Designing a nanobody against a cyanobacterial DUF4258 protein

The target, a DUF4258 domain-containing protein from Cyanophyceae, or possibly one domain of it: MAWKAEQEKREWHPATHSNRCFDIEKRLRDEGLDVKLVEYARTTDSILKVACIFEGPDADPHAERWKSYQETD

The starting nanobody (VHH): QVQLAETGGGLVQPGGARTLSCAASESISSIPIMGWYRQAPGKPRELVAEISNGGGTRYGDSLKGRFTISRDNAANTVNLQMNNLAPEDTALYYCNARLFENQRVPEYWGQGTQVTVSS

Co-folded model of the target and the binder:
Amino acid sequence: MAWKAEQEKREWHPATHSNRCFDIEKRLRDEGLDVKLVEYARTTDSILKVACIFEGPDADPHAERWKSYQETD
Amino acid sequence: QVQLAETGGGLVQPGGARTLSCAASESISSIPIMGWYRQAPGKPRELVAEISNGGGTRYGDSLKGRFTISRDNAANTVNLQMNNLAPEDTALYYCNARLFENQRVPEYWGQGTQVTVSS
Repeated sequence: MAWKAEQEKREWHPATHSNRCFDIEKRLRDEGLDVKLVEYARTTDSILKVACIFEGPDADPHAERWKSYQETD
Repeated sequence: QVQLAETGGGLVQPGGARTLSCAASESISSIPIMGWYRQAPGKPRELVAEISNGGGTRYGDSLKGRFTISRDNAANTVNLQMNNLAPEDTALYYCNARLFENQRVPEYWGQGTQVTVSS
């Protein structure tokens, strides 16, 4: 079954490619957040084709912090 | 499956330097992230350094800029240069690789190489 954002309960961030998921992880950790990249999934978006999925004590699917660290690649 | 092999450990005097090398069974250019971790007796394993296949690096908080991670594509190794070593750096040092496999991010570990800094 295809991954769907509306069904994802973990913190996730869109990216253009899976390699960018580790760049996102680094940015979050540099801000002091205890999170870990655990999965990646294909989105339906034509540009932001990957959902980078995170878990950890500081992971929060409702956090708005990603607006400041939005994928630029 | 990626196999990792560490070399370069041993006994070092305080203030000394040492380079650890991690050889990988796959091309390191295709491994998204590799790193070094260490574990001293009775302590949890902790990050020392990691490097992406794009060259970005991250270091553990307690290293005070003494350690440098680098890639050697010709040798297919990821190296850890350790300077100004102190007894608190004594640990088993592990090489680690994190890959993208079937929508998962599995980790692979080497057997570790011991670094002992005499007090």

The site has a helical part, including target Phe22, Glu25, Lys26, Arg29 and Asp30, and a strand running from target Lys36 to Arg42. The nanobody meets it with all three binding loops, CDR1, CDR2 and CDR3. Residues are numbered sequentially along each chain, not by an antibody scheme.

All structures and binding effects here are predicted by computation, not measured in a laboratory. Every substitution is in the binder, and each variant is built on and compared with the current lead, initially the starting nanobody.

1. Q: Ile33 in CDR1 touches target Phe22. In CDR3, Phe100 lies against target Ser18, Asn19, Phe22 and Tyr40, and Glu107 forms a salt bridge with target Lys36. What do Ile33Tyr, Phe100Met and Glu107Thr do together?

A: Computed binding goes down sharply, and the variant has no reliable placement on the target. Losing an aromatic ring and a charge pair could both matter, but their effects cannot be separated.

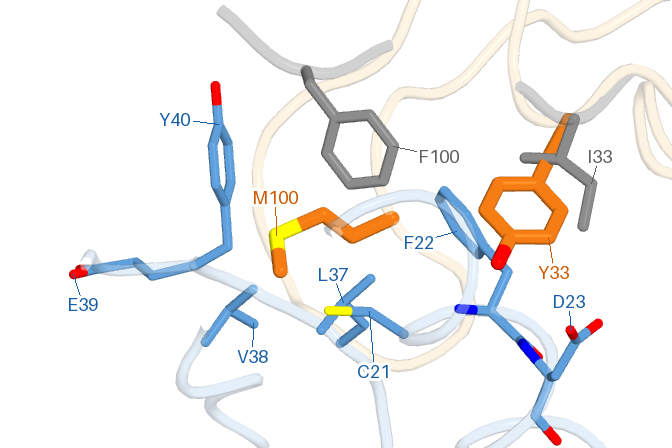
Phe100Met and Ile33Tyr overlaid on the earlier pose near target Phe22, Leu37 and Tyr40, with old side chains gray, new ones orange and target residues blue. Here and below, any dashes link polar atoms that lie close in one sampled model; the discussion ignores those that don't recur across predictions.

2. Q: Arg58 in CDR2 rests against target Lys26 and Arg29. Arg98 in CDR3 touches target Phe22, pairs with Glu25 and hydrogen-bonds to the Leu37 backbone, while Asn102 grazes target Tyr40. How does Arg58Asn with Arg98Leu and Asn102Gln fare?

A: Computed binding goes far down, leaving the pose uncertain. Both arginines sit near the like charge of target Arg29, but any relief from removing them seems outweighed by lost contacts.

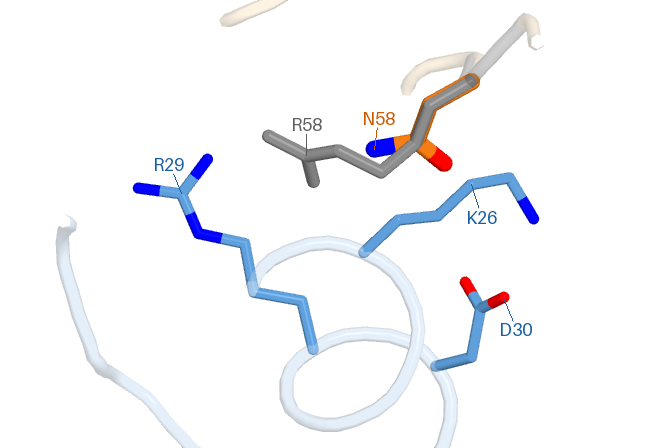
Arg58Asn overlaid on the earlier pose beside target Lys26, Arg29 and Asp30.

3. Q: Arg98 links the target's helix, at Phe22 and Glu25, to its strand at Leu37. What happens with Arg98Pro alone?

A: There is a large drop in computed binding, and no dependable pose emerges. Proline cannot supply arginine's reach, charge or hydrogen bonds, and it may also distort CDR3.

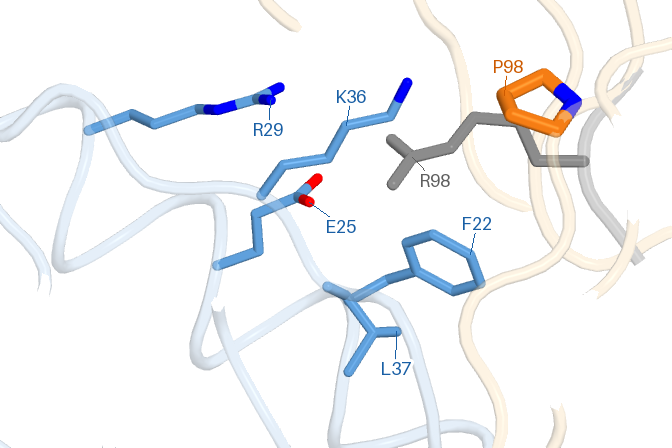
Arg98Pro overlaid on the earlier pose near target Phe22, Glu25 and Leu37.

4. Q: Ile33 and Phe100 both contact target Phe22, and Thr57 in CDR2 brushes target Lys26. What comes of Ile33Phe, Thr57Asp and Phe100Tyr?

A: Computed binding goes down steeply, with no settled placement. An added ring and hydroxyl might crowd the area around target Phe22, though the new negative charge could also be responsible.

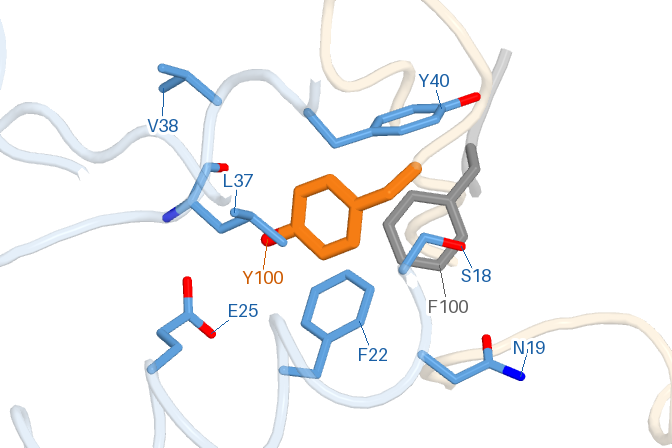
Phe100Tyr overlaid on the earlier pose among target Ser18, Phe22, Leu37 and Tyr40.

5. Q: Glu107 makes a salt bridge with target Lys36. What is the effect of Glu107Gln?

A: Down goes computed binding, by a wide margin, and the pose becomes unreliable. Glutamine has nearly the shape of glutamate but is neutral, which suggests that the charge is what counts here.

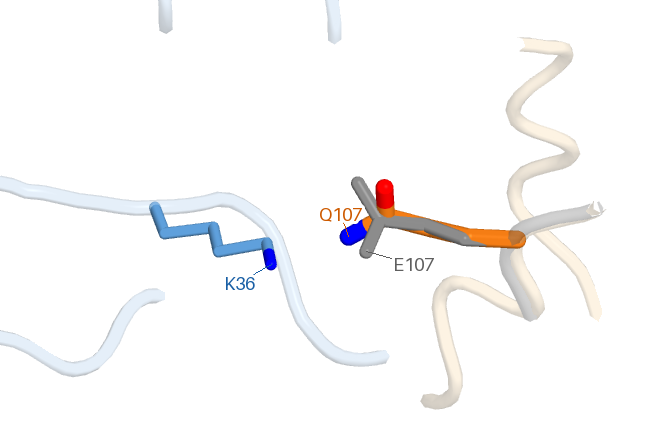
Glu107Gln overlaid on the earlier pose opposite target Lys36.

6. Q: Ile33 meets target Phe22, Phe100 lies between target Phe22 and Tyr40, and Asn102 skims that tyrosine. What follows from Ile33Leu, Phe100Ile and Asn102Asp?

A: Computed binding goes down heavily, and the variant cannot be placed with confidence. Branched isoleucine may fill the space of a flat ring poorly, but this combination does not isolate the cause.

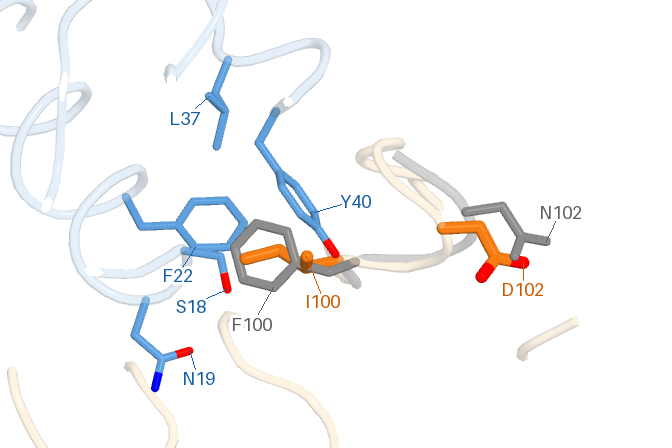
Phe100Ile and Asn102Asp near target Ser18, Phe22, Leu37 and Tyr40.

7. Q: Glu50 in CDR2 sits near the like charge of target Glu25, Phe100 touches target Phe22 and Tyr40, and Arg104 in CDR3 leans on target Glu39. What about Glu50Gly, Phe100Trp and Arg104Gly?

A: The result is a steep fall in computed binding, without a trustworthy pose. Tryptophan may be too large, and the two glycines strip away side chains and could loosen the loops.

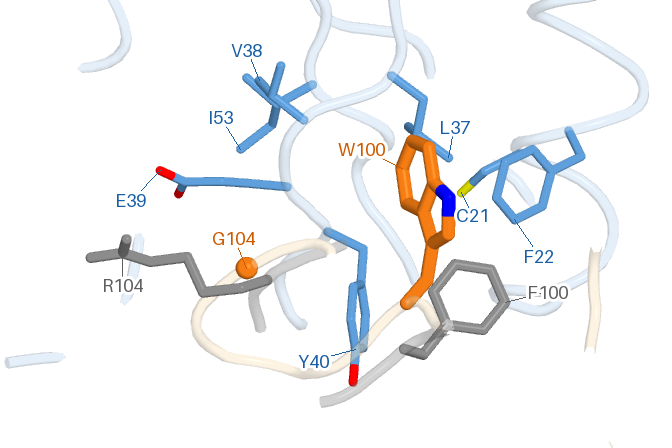
Phe100Trp and Arg104Gly overlaid on the earlier pose by target Phe22, Glu39 and Tyr40.

8. Q: Arg104 has one partner, target Glu39. What does Arg104Ser do by itself?

A: Computed binding goes down, plainly though less than in the preceding variants, and the placement is uncertain. A long, positive side chain probably suits this acidic neighbor better than a short, neutral one.

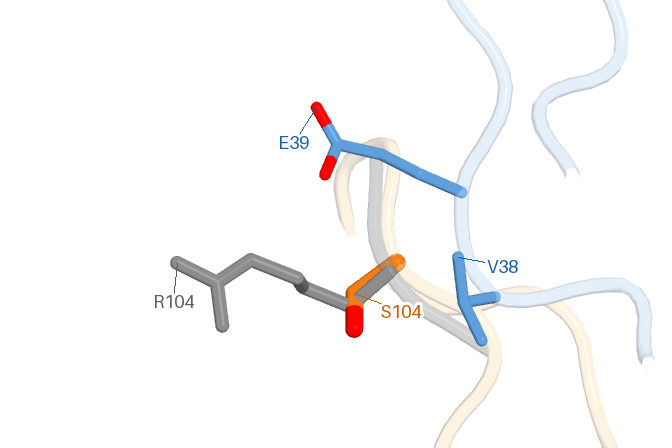
Arg104Ser beside target Val38 and Glu39.

9. Q: Ile33 touches target Phe22, Arg98 pairs with target Glu25, and Arg104 lies along target Glu39. How do Ile33Gly, Arg98Tyr and Arg104Val perform?

A: Computed binding goes a long way down, and no convincing pose is found. Two positive charges that faced acidic residues vanish along with a hydrophobic contact, so several losses may add up.

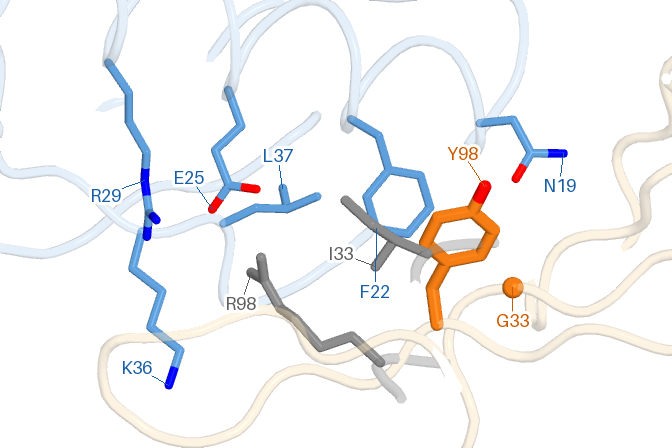
Arg98Tyr and Ile33Gly near target Phe22, Glu25 and Leu37.

10. Q: Pro32 in CDR1 rests against target Phe22. What happens with Pro32Asn?

A: Computed binding goes up sharply, and this variant becomes the current lead. Asn32 still touches target Phe22, while contacts shift elsewhere. Glu50 gains a salt bridge with target Arg29, Arg98 reaches target Lys36, and Phe100 reaches target Leu37. In exchange, Arg98 leaves target Phe22, Phe100 leaves target Asn19, and Val105 leaves target Glu39. Removing proline's backbone constraint may let the nanobody settle into a better fit.

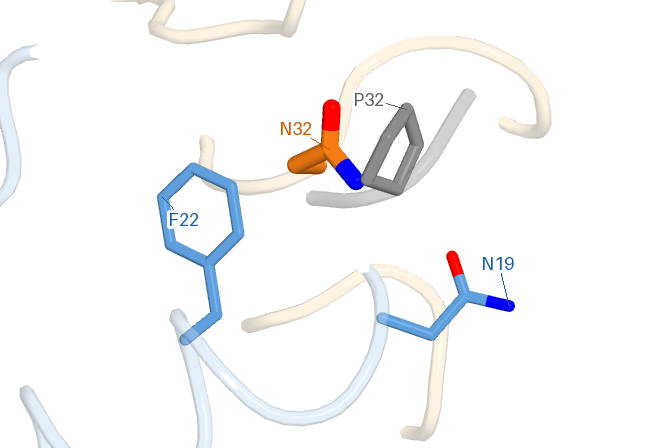
Pro32Asn next to target Asn19 and Phe22.

11. Q: Gln103 in CDR3 lies against target Tyr40, pairs with it backbone to backbone, and makes a further hydrogen bond to its backbone. What does Gln103Phe change?

A: Computed binding goes down. Phe103 keeps the packing and backbone pairing but lacks the further hydrogen bond. That loss may contribute, or a bulky nonpolar ring may simply suit this spot less than a flexible polar side chain.

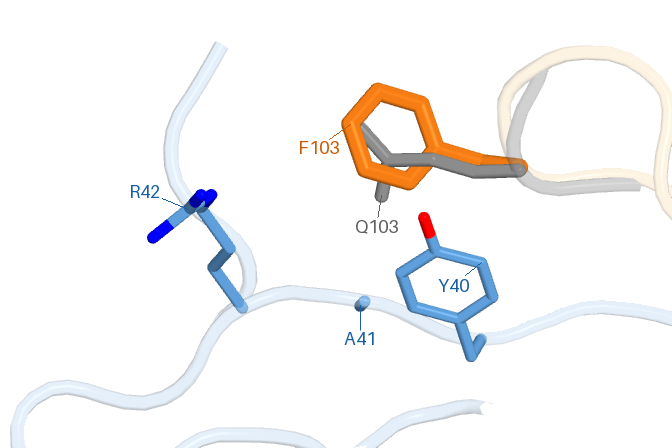
Gln103Phe alongside target Tyr40, Ala41 and Arg42.

12. Q: Arg58 touches target Arg29, and Phe100 touches target Ser18, Phe22, Leu37 and Tyr40. Val105 in CDR3 contacts target Phe22, Leu37 and Val38, pairing with the Val38 backbone. What results from Arg58Gln, Phe100Asp and Val105His?

A: A large decline in computed binding follows, with the pose unresolved. Putting charged or polar groups into a mostly hydrophobic patch is a likely cost, though no substitution is tested separately.

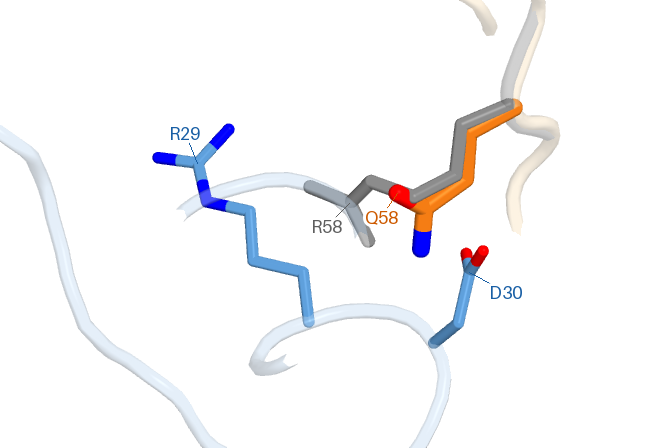
Arg58Gln overlaid on the earlier pose near target Arg29 and Asp30.

13. Q: Thr57 grazes target Lys26, Arg98 engages target Glu25, Lys36 and Leu37, and Arg104 touches target Glu39. Where do Thr57Asp, Arg98Phe and Arg104Val take the design?

A: They take computed binding far down, and the placement is unreliable. All three make the binder more negative, and neither phenylalanine nor valine can pair with a target glutamate, which may explain the result.

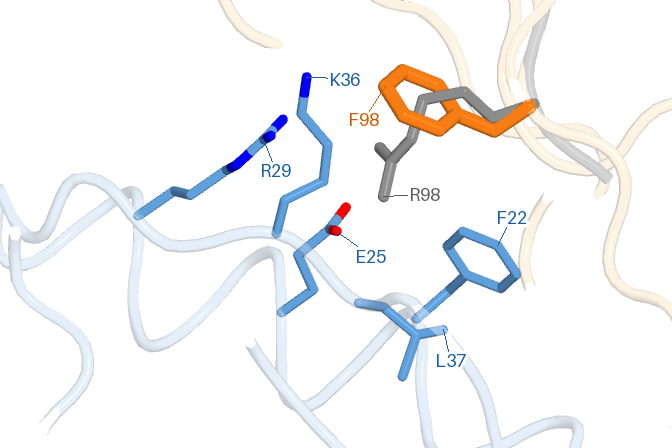
Arg98Phe overlaid on the earlier pose among target Glu25, Lys36 and Leu37.

14. Q: In the current lead, Glu107 both lies against target Lys36 and forms a salt bridge with it. How does Glu107Leu compare?

A: Computed binding goes down markedly, with no firm pose. Leucine could in principle touch the lysine's carbon chain but, like glutamine, offers no charge. This again points to the salt bridge.

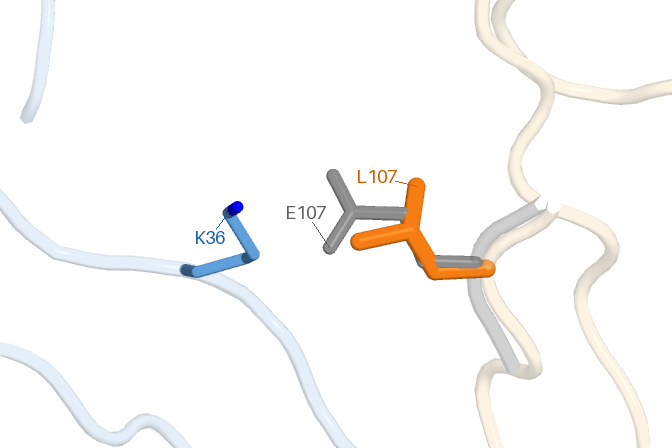
Glu107Leu overlaid on the earlier pose facing target Lys36.

15. Q: Within CDR3, Asn102 skims target Tyr40, Gln103 hydrogen-bonds to it, and Pro106 has no lasting target contact. What do Asn102Gly, Gln103Glu and Pro106Ala bring?

A: Computed binding goes up, and all three pass into the current lead. Gly102 and Ala106 remain peripheral, while Glu103 keeps the packing and backbone pairing with target Tyr40 but not the further hydrogen bond. Phe100 gains contact with target Glu39, and Glu107 stops packing against target Lys36 but retains the salt bridge. The contacts do not clearly explain the gain, though a more pliable loop is one possibility.

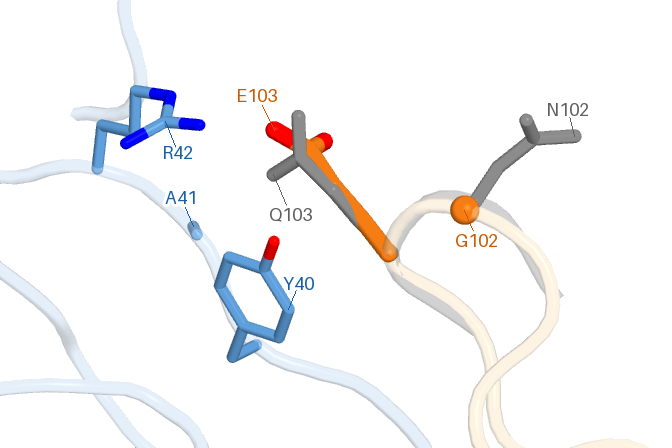
Gln103Glu and Asn102Gly by target Tyr40, Ala41 and Arg42.

16. Q: Ile33 contacts target Phe22, Thr57 brushes target Lys26, and Glu103 pairs with target Tyr40. What is the effect of Ile33Leu, Thr57Tyr and Glu103Gln?

A: Up goes computed binding, making this variant the current lead. Leu33 keeps contact with target Phe22, and Tyr57 only grazes target Lys26, which Arg58 now rests against. The returning Gln103 restores the further hydrogen bond to the target Tyr40 backbone. That bond and the Arg58 contact may help, but no single substitution can be credited. Ile33Leu also appeared in variant 6, a reminder that a combination's outcome is no verdict on each part.

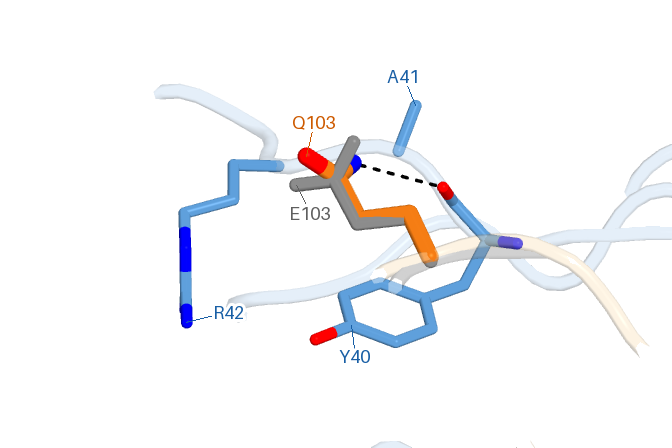
Glu103Gln beside target Tyr40, Ala41 and Arg42.

17. Q: Tyr57 skims target Lys26, Phe100 now contacts target Ser18, Cys21, Phe22, Leu37, Glu39 and Tyr40, and Glu107 pairs with target Lys36. What happens with Tyr57Phe, Phe100Pro and Glu107Pro?

A: Computed binding goes down greatly, and the pose is in doubt. The prolines remove a central ring and a salt bridge and may reshape CDR3, which probably matters more than losing the hydroxyl of Tyr57.

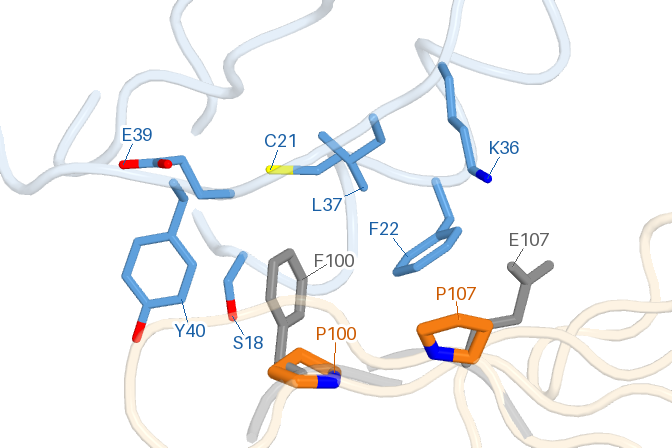
Phe100Pro and Glu107Pro overlaid on the earlier pose near target Phe22, Lys36 and Tyr40.

18. Q: Gly56 in CDR2 lightly meets target Lys26. Arg98 engages target Phe22, Glu25, Lys36 and Leu37, and Glu107 pairs with target Lys36. How does Gly56Ser with Arg98Trp and Glu107Lys fare?

A: Computed binding goes down severely, with no credible placement. Neither residue's salt bridge can survive, and Lys107 would face a like charge on target Lys36, a plausible extra penalty.

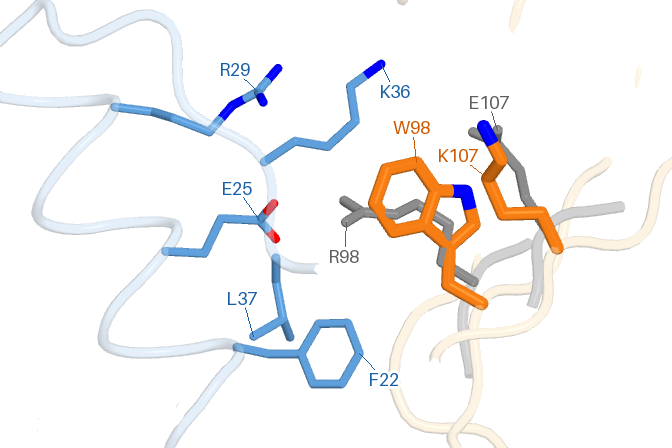
Arg98Trp and Glu107Lys near target Phe22, Glu25 and Lys36.

The best design overall is variant 16: QVQLAETGGGLVQPGGARTLSCAASESISSINLMGWYRQAPGKPRELVAEISNGGGYRYGDSLKGRFTISRDNAANTVNLQMNNLAPEDTALYYCNARLFEGQRVAEYWGQGTQVTVSS

It differs from the start by Pro32Asn, Ile33Leu, Thr57Tyr, Asn102Gly and Pro106Ala. Its computed binding is far above the starting level, and its interface is predicted with confidence.

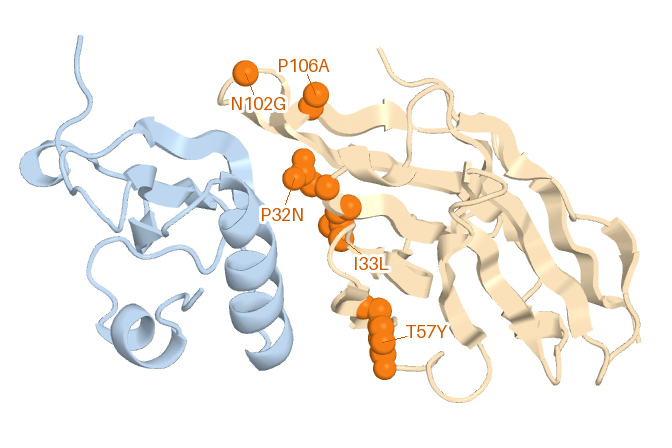
The final complex, with the target pale blue, the binder pale orange and side chains that differ from the start as orange spheres.

What does this target want from a binder? The predictions favor a largely hydrophobic center around target Phe22 and Leu37. Binder Phe100 and Val105 contact both, and Asn32 and Leu33 also meet target Phe22. Every variant replacing Phe100 lowers computed binding, although each carries other substitutions too. Along the target strand, the predictions favor backbone pairing of binder Val105 with target Val38 and binder Gln103 with target Tyr40, with a polar side chain at 103.

Around this center they favor complementary charges. Single substitutions support binder Arg98 opposite target Glu25, binder Glu107 opposite target Lys36, and binder Arg104 opposite target Glu39, all salt bridges in the final model. Binder Glu50 with target Arg29 and binder Arg58 with target Asp30 add further pairs, though neither is tested alone.

The predictions argue against removing these charges, placing phenylalanine at binder position 103, or keeping proline at 32, where asparagine gives the clearest computed gain. They favor preserving the central contacts while adjusting the loop residues beside them.